# Shaping a helical minibinder against an RNase H domain

A tyrosine on a strand, flanked closely by arginines and a lysine, was the landmark of this binding site. Nearby lay an alanine-rich helix and a loop carrying a pair of valines. The target was an RNase H type-1 domain-containing protein from Sphingomonadales, and the binder was a 67-residue minibinder.

Target sequence: MVAALAQRSLRLSRLKVYFDGGLRPEGMETAVVIRGEAHVRRDLGPGTSMDAEWLALLHAVALTRAIGWDAVVLIGDSAAVVAQANGVVRARGGDARHHAAFVEATAGQGPRVRYVKRAQNLAGGALARLHER

Starting binder: GFAEFGRALRRALGRSMRAGARVLQDYLRDTPLSGAERDAAIELYVETARRAEDAREDREDRRRFRR

Folding the sequences together gives this model.
């Protein structure tokens, strides 16, 4: 009984960590949601939505290092960033610098990165709530 | 065509993430695609991969909760 519950927990227990980048007149911002807690950075300078999404991924990488990347999965809503981070397609143009930073930060042993639809990205909800108040 | 790519992708991702990635990479290499068509292929890949991962997790949950 106890062993079965522990085994179930281990098999199901990769921690889902959501990341999302945003762009405001004041500058780029990022959110990372871990165990229901939002971690936000704001006023990150000028950039594109793609720049902000990459910064959010890197923010999630940094926050999850102490947890252990083999125990987490990072979840975002940019198909391009997810595919590039997983090494499935090559980062092009200005995104190559971001991809290089991701590879360096993870030393080739980073967490899995998965895709979610925009409506289901908890980090997007966290950014939206921030600007309601 | 794109429909055939989608079917090949679903079959490959049912086997493994690496098999699915190869199907996408071959399609992008071997098919003349506009920028929009390339974006659509990448989007289909990540969505299909998500569905495959969800299905795998659902099977694990059913097996573990069976009494």
């Amino acid at each position: 009984m106890v062993a079965a519950l522990a085994q179930r927990s281990l098999r199901l227990s990769r921690l889902k960590v959501y990341f999302d980048g945003g762009l405001r007149p004041e500058g780029m911002e990022t959110a990372v949601v871990i165990r229901g807690e939002a971690h936000v950075r704001r006023d990150l300078g000028p950039g594109t939505s793609m720049d902000a999404e990459w910064l959010a991924l890197l923010h999630a990488v940094a926050l999850t290092r102490a947890i252990g990347w083999d125990a987490v999965v990072l979840i975002g809503d940019s198909a391009a960033v997810v595919a590039q981070a997983n090494g499935v397609v090559r980062a092009r143009g200005g995104d190559a610098r971001h991809h290089a930073a991701f590879v360096e930060a993870t030393a080739g042993q980073g967490p899995r990165v998965r895709y979610v639809k925009r409506a289901q990205n908890l980090a997007g909800g966290a950014l939206a709530r921030l600007h309601e108040r | 065509g794109f429909a055939e790519f989608g079917r090949a992708l679903r079959r490959a991702l049912g086997r493994s993430m690496r098999a699915g990635a190869r199907v996408l990479q071959d399609y992008l290499r071997d098919t003349p695609l506009s920028g929009a068509e390339r974006d659509a292929a990448i989007e289909l890949y990540v969505e299909t991969a998500r569905r495959a991962e969800d299905a795998r997790e659902d099977r694990e949950d059913r097996r573990r909760f069976r009494r």

All structures and binding effects here were computed, and would need experiments to confirm them.

At the start, the binder's helix 2 rested against the target's Val88 loop, while helix 3 ran past target Ala79, Tyr115 and Arg114 toward Leu12. Each trial was built on and compared with the baseline, the best design up to that point.

## The target's Ala79 patch and Val88 loop

In trial 1, I42M was predicted to weaken binding greatly. Binder Ile42 had packed against target Ala79 and Val89, whereas methionine lay against Ala80 instead. Farther along, binder Glu57 gained a salt bridge to target Arg112, and binder Arg64 left target Leu12. Both side chains at 42 are hydrophobic, so the likely difference was shape: compact, branched isoleucine may have suited this patch better than a long, flexible chain.

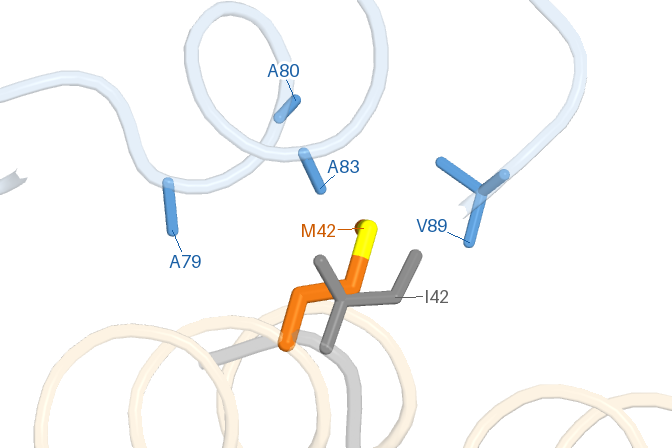
I42M beside target Ala79, Ala80, Ala83 and Val89, with the old side chain gray, the new one orange and target residues blue. Only one of the repeated predictions is pictured each time, with dashes for its possible hydrogen bonds; some don't hold up in repeat predictions, and the text doesn't count them.

With Q25Y, in trial 2, the binder was expected to bind far less tightly. Its Gln25 had hydrogen-bonded to the backbone of target Val88. The tyrosine met target Met1 instead, in a different binding pose. A rigid ring probably could not reproduce the reach and geometry of the glutamine amide.

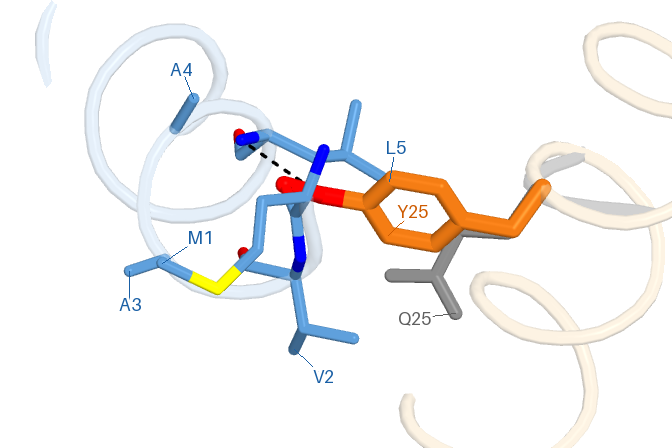
Q25Y near target Met1 through Leu5, with the old binder laid onto the new pose.

Per the model, Q25F/E57F in trial 3 probably lowered affinity sharply. The binder could not be placed on the target with confidence. Phenylalanine could supply neither Gln25's hydrogen bond to target Val88 nor Glu57's salt bridge to target Arg114, though the trial could not apportion the cost.

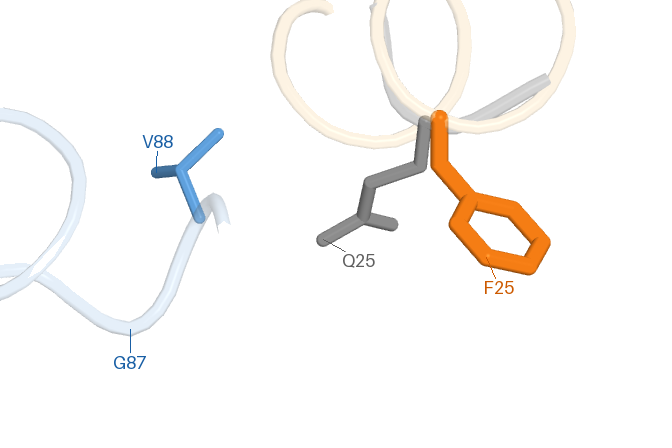
Q25F near target Gly87 and Val88, with the variant laid onto the earlier design's pose.

Under A21V, in trial 4, predicted binding was severely impaired. Binder residue 21 packed against target Val88 both before and after, so the contacts did not explain the result. Valine might have crowded a close approach, and it also favors a helix less than alanine does.

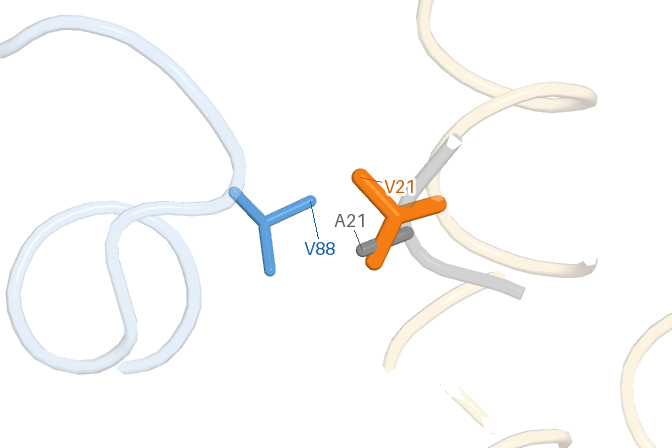
A21V beside target Val88.

The I42L/E47N form of the binder, in trial 5, was predicted to grip less tightly. Leucine kept the contact with target Val89 but, like methionine, traded Ala79 for Ala80. Binder Glu47 had only grazed target Tyr115 and Lys117; asparagine packed against Tyr115 but gave up a negative charge near the lysine. Either change could have contributed.

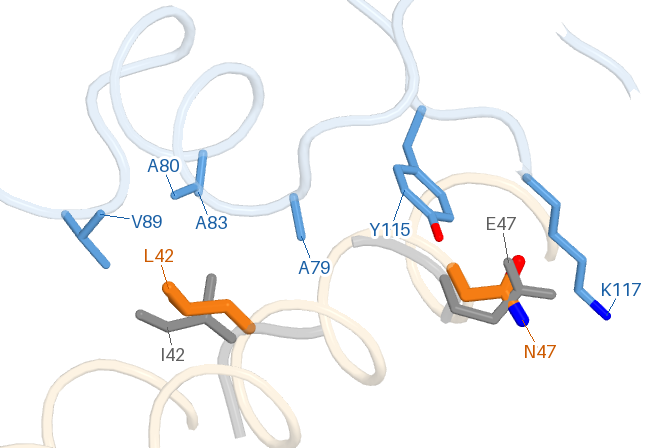
I42L/E47N with target Ala79, Ala80, Ala83, Val89, Tyr115 and Lys117.

The computed call for I42S/E57M, in trial 6, was a large loss. No reliable pose emerged. Small, polar serine offered little to cover target Ala79 and Val89, and methionine had no charge to pair with target Arg114. Their effects could not be separated.

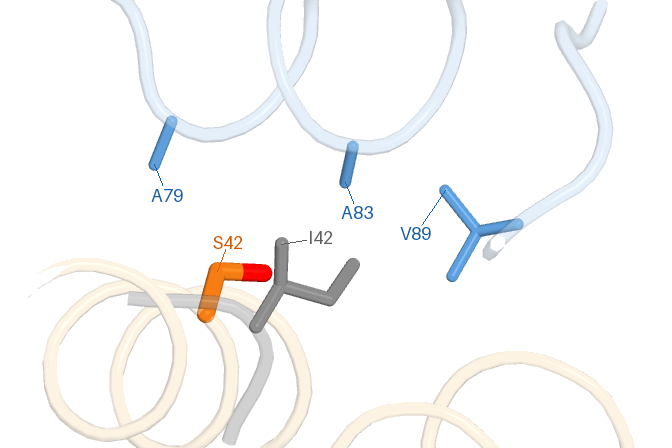
I42S near target Ala79, Ala83 and Val89, with the variant laid onto the earlier design's pose.

## Along the binder's helix 3

In trial 7, R63H was predicted to have essentially no effect on binding. Neither arginine nor histidine at this binder position made a lasting contact with the target, which probably explained the tolerance. The starting design remained the baseline.

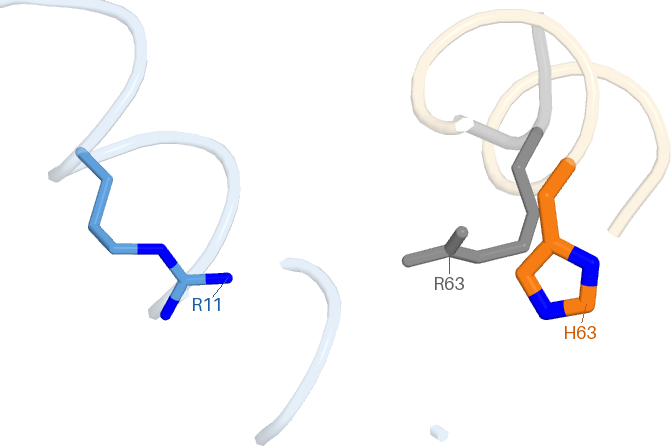
R63H with target Arg11.

With R50K/E53R, in trial 8, the binder was expected to bind much less tightly, and its placement became uncertain. Binder Arg50 had sat near the like-charged target Lys117, and lysine preserved that positive charge. Binder Glu53, which had packed against target Arg114, became positive too. Repulsion from this basic strand was a plausible cause, although neither change was tested alone.

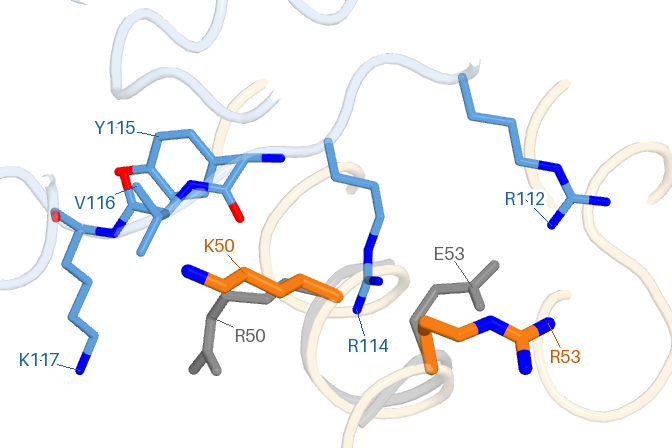
R50K/E53R near target Arg112 and Arg114 through Lys117, with the variant laid onto the earlier design's pose.

According to the model, V46F in trial 9 probably lowered affinity. Binder Val46 had packed against target Ala79 and Tyr115, and phenylalanine reached Val82 and Ala83 as well. However, the pose shifted. Binder Glu43 and Glu47 came against target Ala79 and Lys117, respectively, while binder Ala21 left target Val88, and binder Glu53 and Glu57 left target Arg114. The ring seemed to gain local packing at the expense of the wider fit.

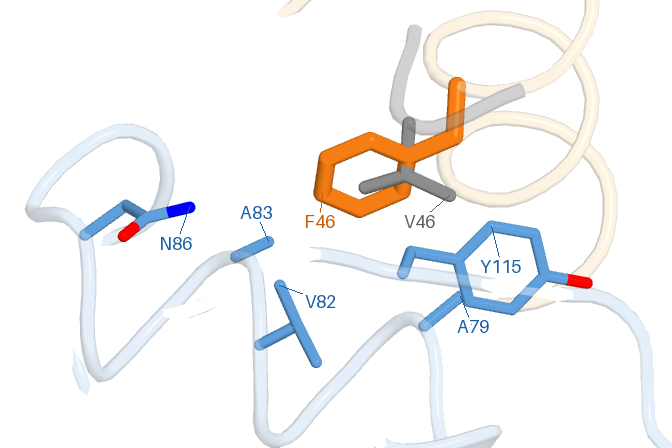
V46F among target Ala79, Val82, Ala83, Asn86 and Tyr115.

Under Y45I/R64M, in trial 10, modelled binding was badly impaired, with no dependable pose. Binder Tyr45 had packed against target Val88, and binder Arg64 against target Leu12, close to the like-charged Arg11. Methionine should have eased that repulsion, so losing the broad tyrosine ring was a reasonable suspect, but the paired changes left this unproven.

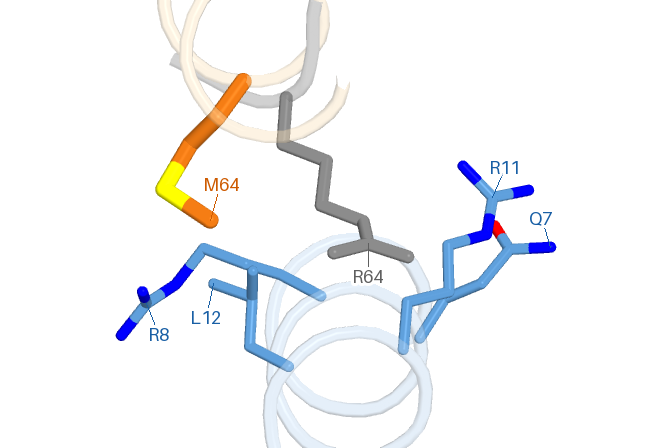
R64M near target Gln7, Arg8, Arg11 and Leu12, with the variant laid onto the earlier design's pose.

The E57K form, in trial 11, was predicted to grip the target far less tightly. It too could not be positioned confidently. This lone change put a positive charge where binder Glu57 had formed a salt bridge with target Arg114. Together with the uncharged replacements in trials 3 and 6, it suggested that an acid suited position 57.

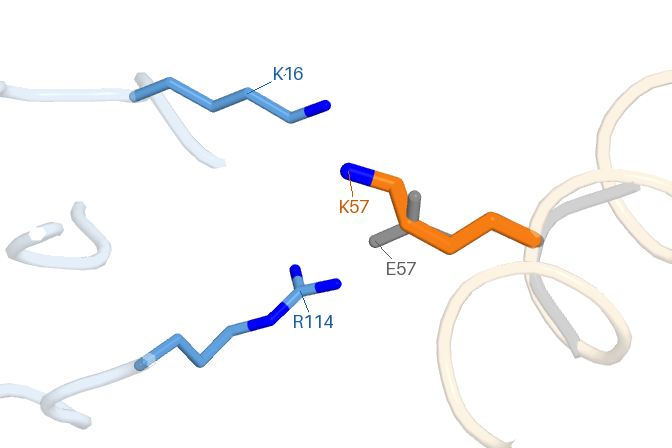
E57K near target Lys16 and Arg114, with the variant laid onto the earlier design's pose.

The computed verdict on I42E/F65W, in trial 12, was a large loss. The binder adopted another pose, in which Glu42 hydrogen-bonded to target Ser78 and the backbone of Ala79 and Ala80, and packed against Ser78 and Ala80. Isoleucine's packing on target Ala79 and Val89 was gone, and binder residue 65 had no steady contact before or after. The new hydrogen bonds may not have repaid the cost of putting a charge on a hydrophobic patch, though a contribution from the tryptophan could not be excluded.

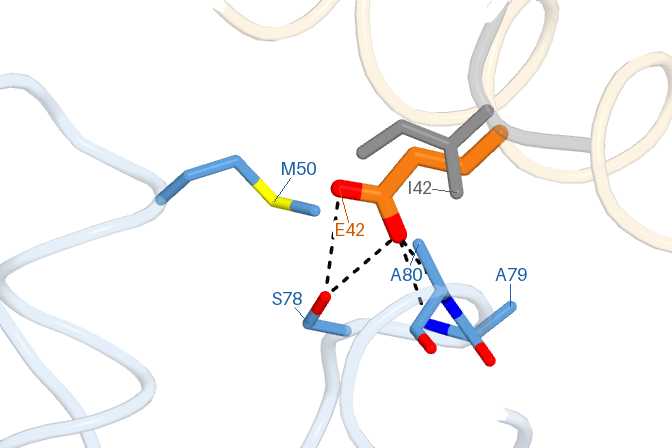
I42E near target Met50, Ser78, Ala79 and Ala80, with the old binder laid onto the new pose.

## The target's Val88 loop and Tyr115 strand

In trial 13, L24M/D61E was predicted to improve binding. Binder Leu24 had merely brushed target Val88 and Val89, whereas the longer methionine packed against Val88. Binder Gln25 also gained a hydrogen bond to the backbone of target Gly87. At binder position 61, aspartate had grazed target Leu12 and glutamate made no steady contact. Better packing on the loop was the likelier explanation, but the changes were not isolated. Both were carried into the new baseline.

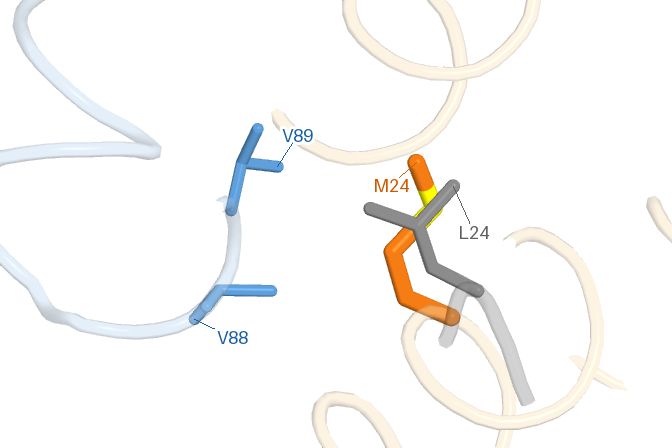
L24M beside target Val88 and Val89.

With R50Q, in trial 14, the binder was expected to bind much more tightly. In the baseline, binder Arg50 had packed against target Tyr115. Glutamine kept that contact, packed against Arg114 too, and hydrogen-bonded to the Tyr115 backbone. Binder Glu43 gained packing and a hydrogen bond with Tyr115, plus a salt bridge to target Lys117.

Some contacts dropped out: binder Gln25 with target Gly87, and binder Glu53 and Glu57 with target Arg114. The Glu57 salt bridge to Arg114 was therefore not indispensable here. The neutral amide probably helped both by removing positive charge beside a basic strand and by engaging its backbone. R50Q joined the baseline.

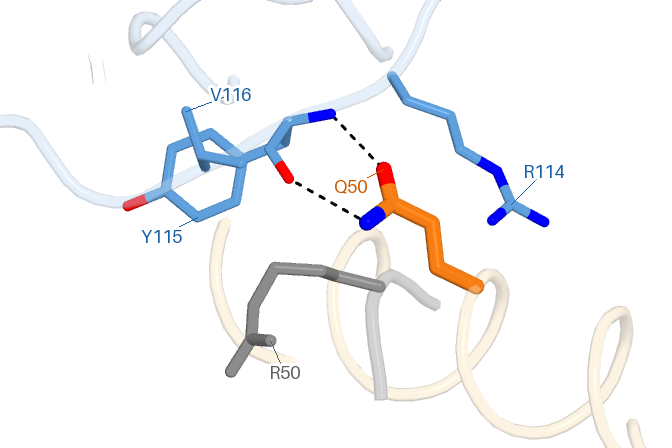
R50Q beside target Arg114, Tyr115 and Val116.

Per the model, E47Y/D54E in trial 15 probably lowered affinity steeply. In this baseline, binder Glu47 packed against target Tyr115 and formed a salt bridge with Lys117; tyrosine held no steady contact. Binder residue 54 kept its salt bridge to target Arg114 as glutamate. That pointed toward position 47, without clearing the longer acid at 54.

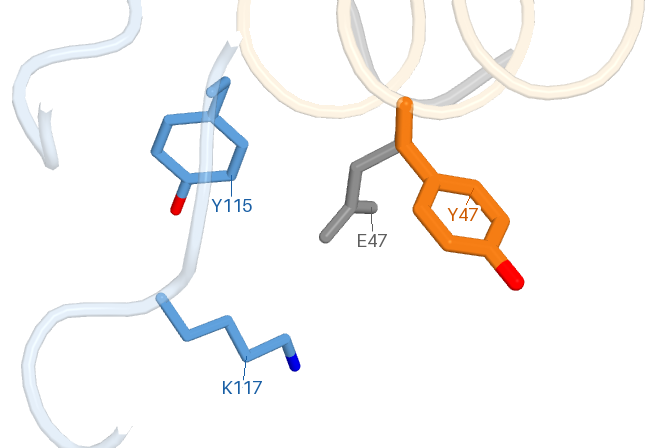
E47Y near target Tyr115 and Lys117.

Under E43I/Q50L, in trial 16, predicted binding was greatly impaired. Binder Ile43 only skimmed target Ala79, giving up the glutamate's contacts with Tyr115 and Lys117. Binder Leu50 scarcely reached target Arg114 and Tyr115, and its side chain could not hydrogen-bond. Binder Gln25 switched from target Val88 to Gly87, and binder Glu53 and Glu57 returned to target Arg114, while binder Leu28 and Val46 lost target Val89 and Ala83, respectively. The pair suggested that hydrophobic side chains were poor substitutes for polar partners along this strand.

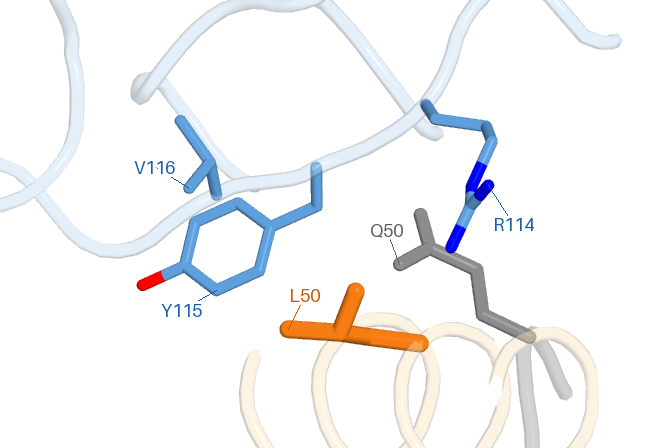
Q50L near target Arg114, Tyr115 and Val116.

## The interface as a whole

The best design was that of trial 14, carrying L24M/R50Q/D61E. It had a confidently modelled interface and was predicted to bind far better than the starting binder.

Final binder: GFAEFGRALRRALGRSMRAGARVMQDYLRDTPLSGAERDAAIELYVETAQRAEDAREDREERRRFRR

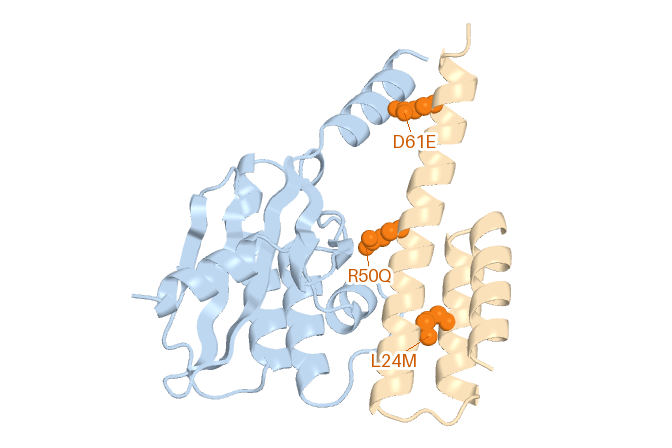
The whole final complex, with the target pale blue, the binder pale orange and side chains that differ from the start as orange spheres.

Around the target's Val88 and Val89, the predictions favored close packing from binder Ala21, Met24, Leu28 and Tyr45, with Gln25 hydrogen-bonding to the loop backbone. On the target's Ala79 patch, they favored the compact, branched Ile42 and Val46. Valine at 21, aromatic rings at 25 or 46, and every design that replaced Ile42 fared worse.

Along the target's basic strand, the predictions favored a neutral hydrogen-bonding side chain at binder position 50, with acids on either side. In the final model, binder Gln50 engaged the Tyr115 backbone, Glu43 and Glu47 paired with Lys117, Asp54 with Arg114, Glu57 with Arg112, and Glu53 with both arginines. Farther out, binder Glu61 and Phe65 rested on target Leu12 and Leu5, Arg64 remained near the like-charged target Arg8, and position 63 had tolerated histidine.

Overall, the predictions favored snug hydrophobic side chains over the target's valines and alanines, and amide or acidic ones along its strand. They argued against positive charge facing that strand, against trading its polar partners for hydrophobic ones, and against bulk that displaced the binder.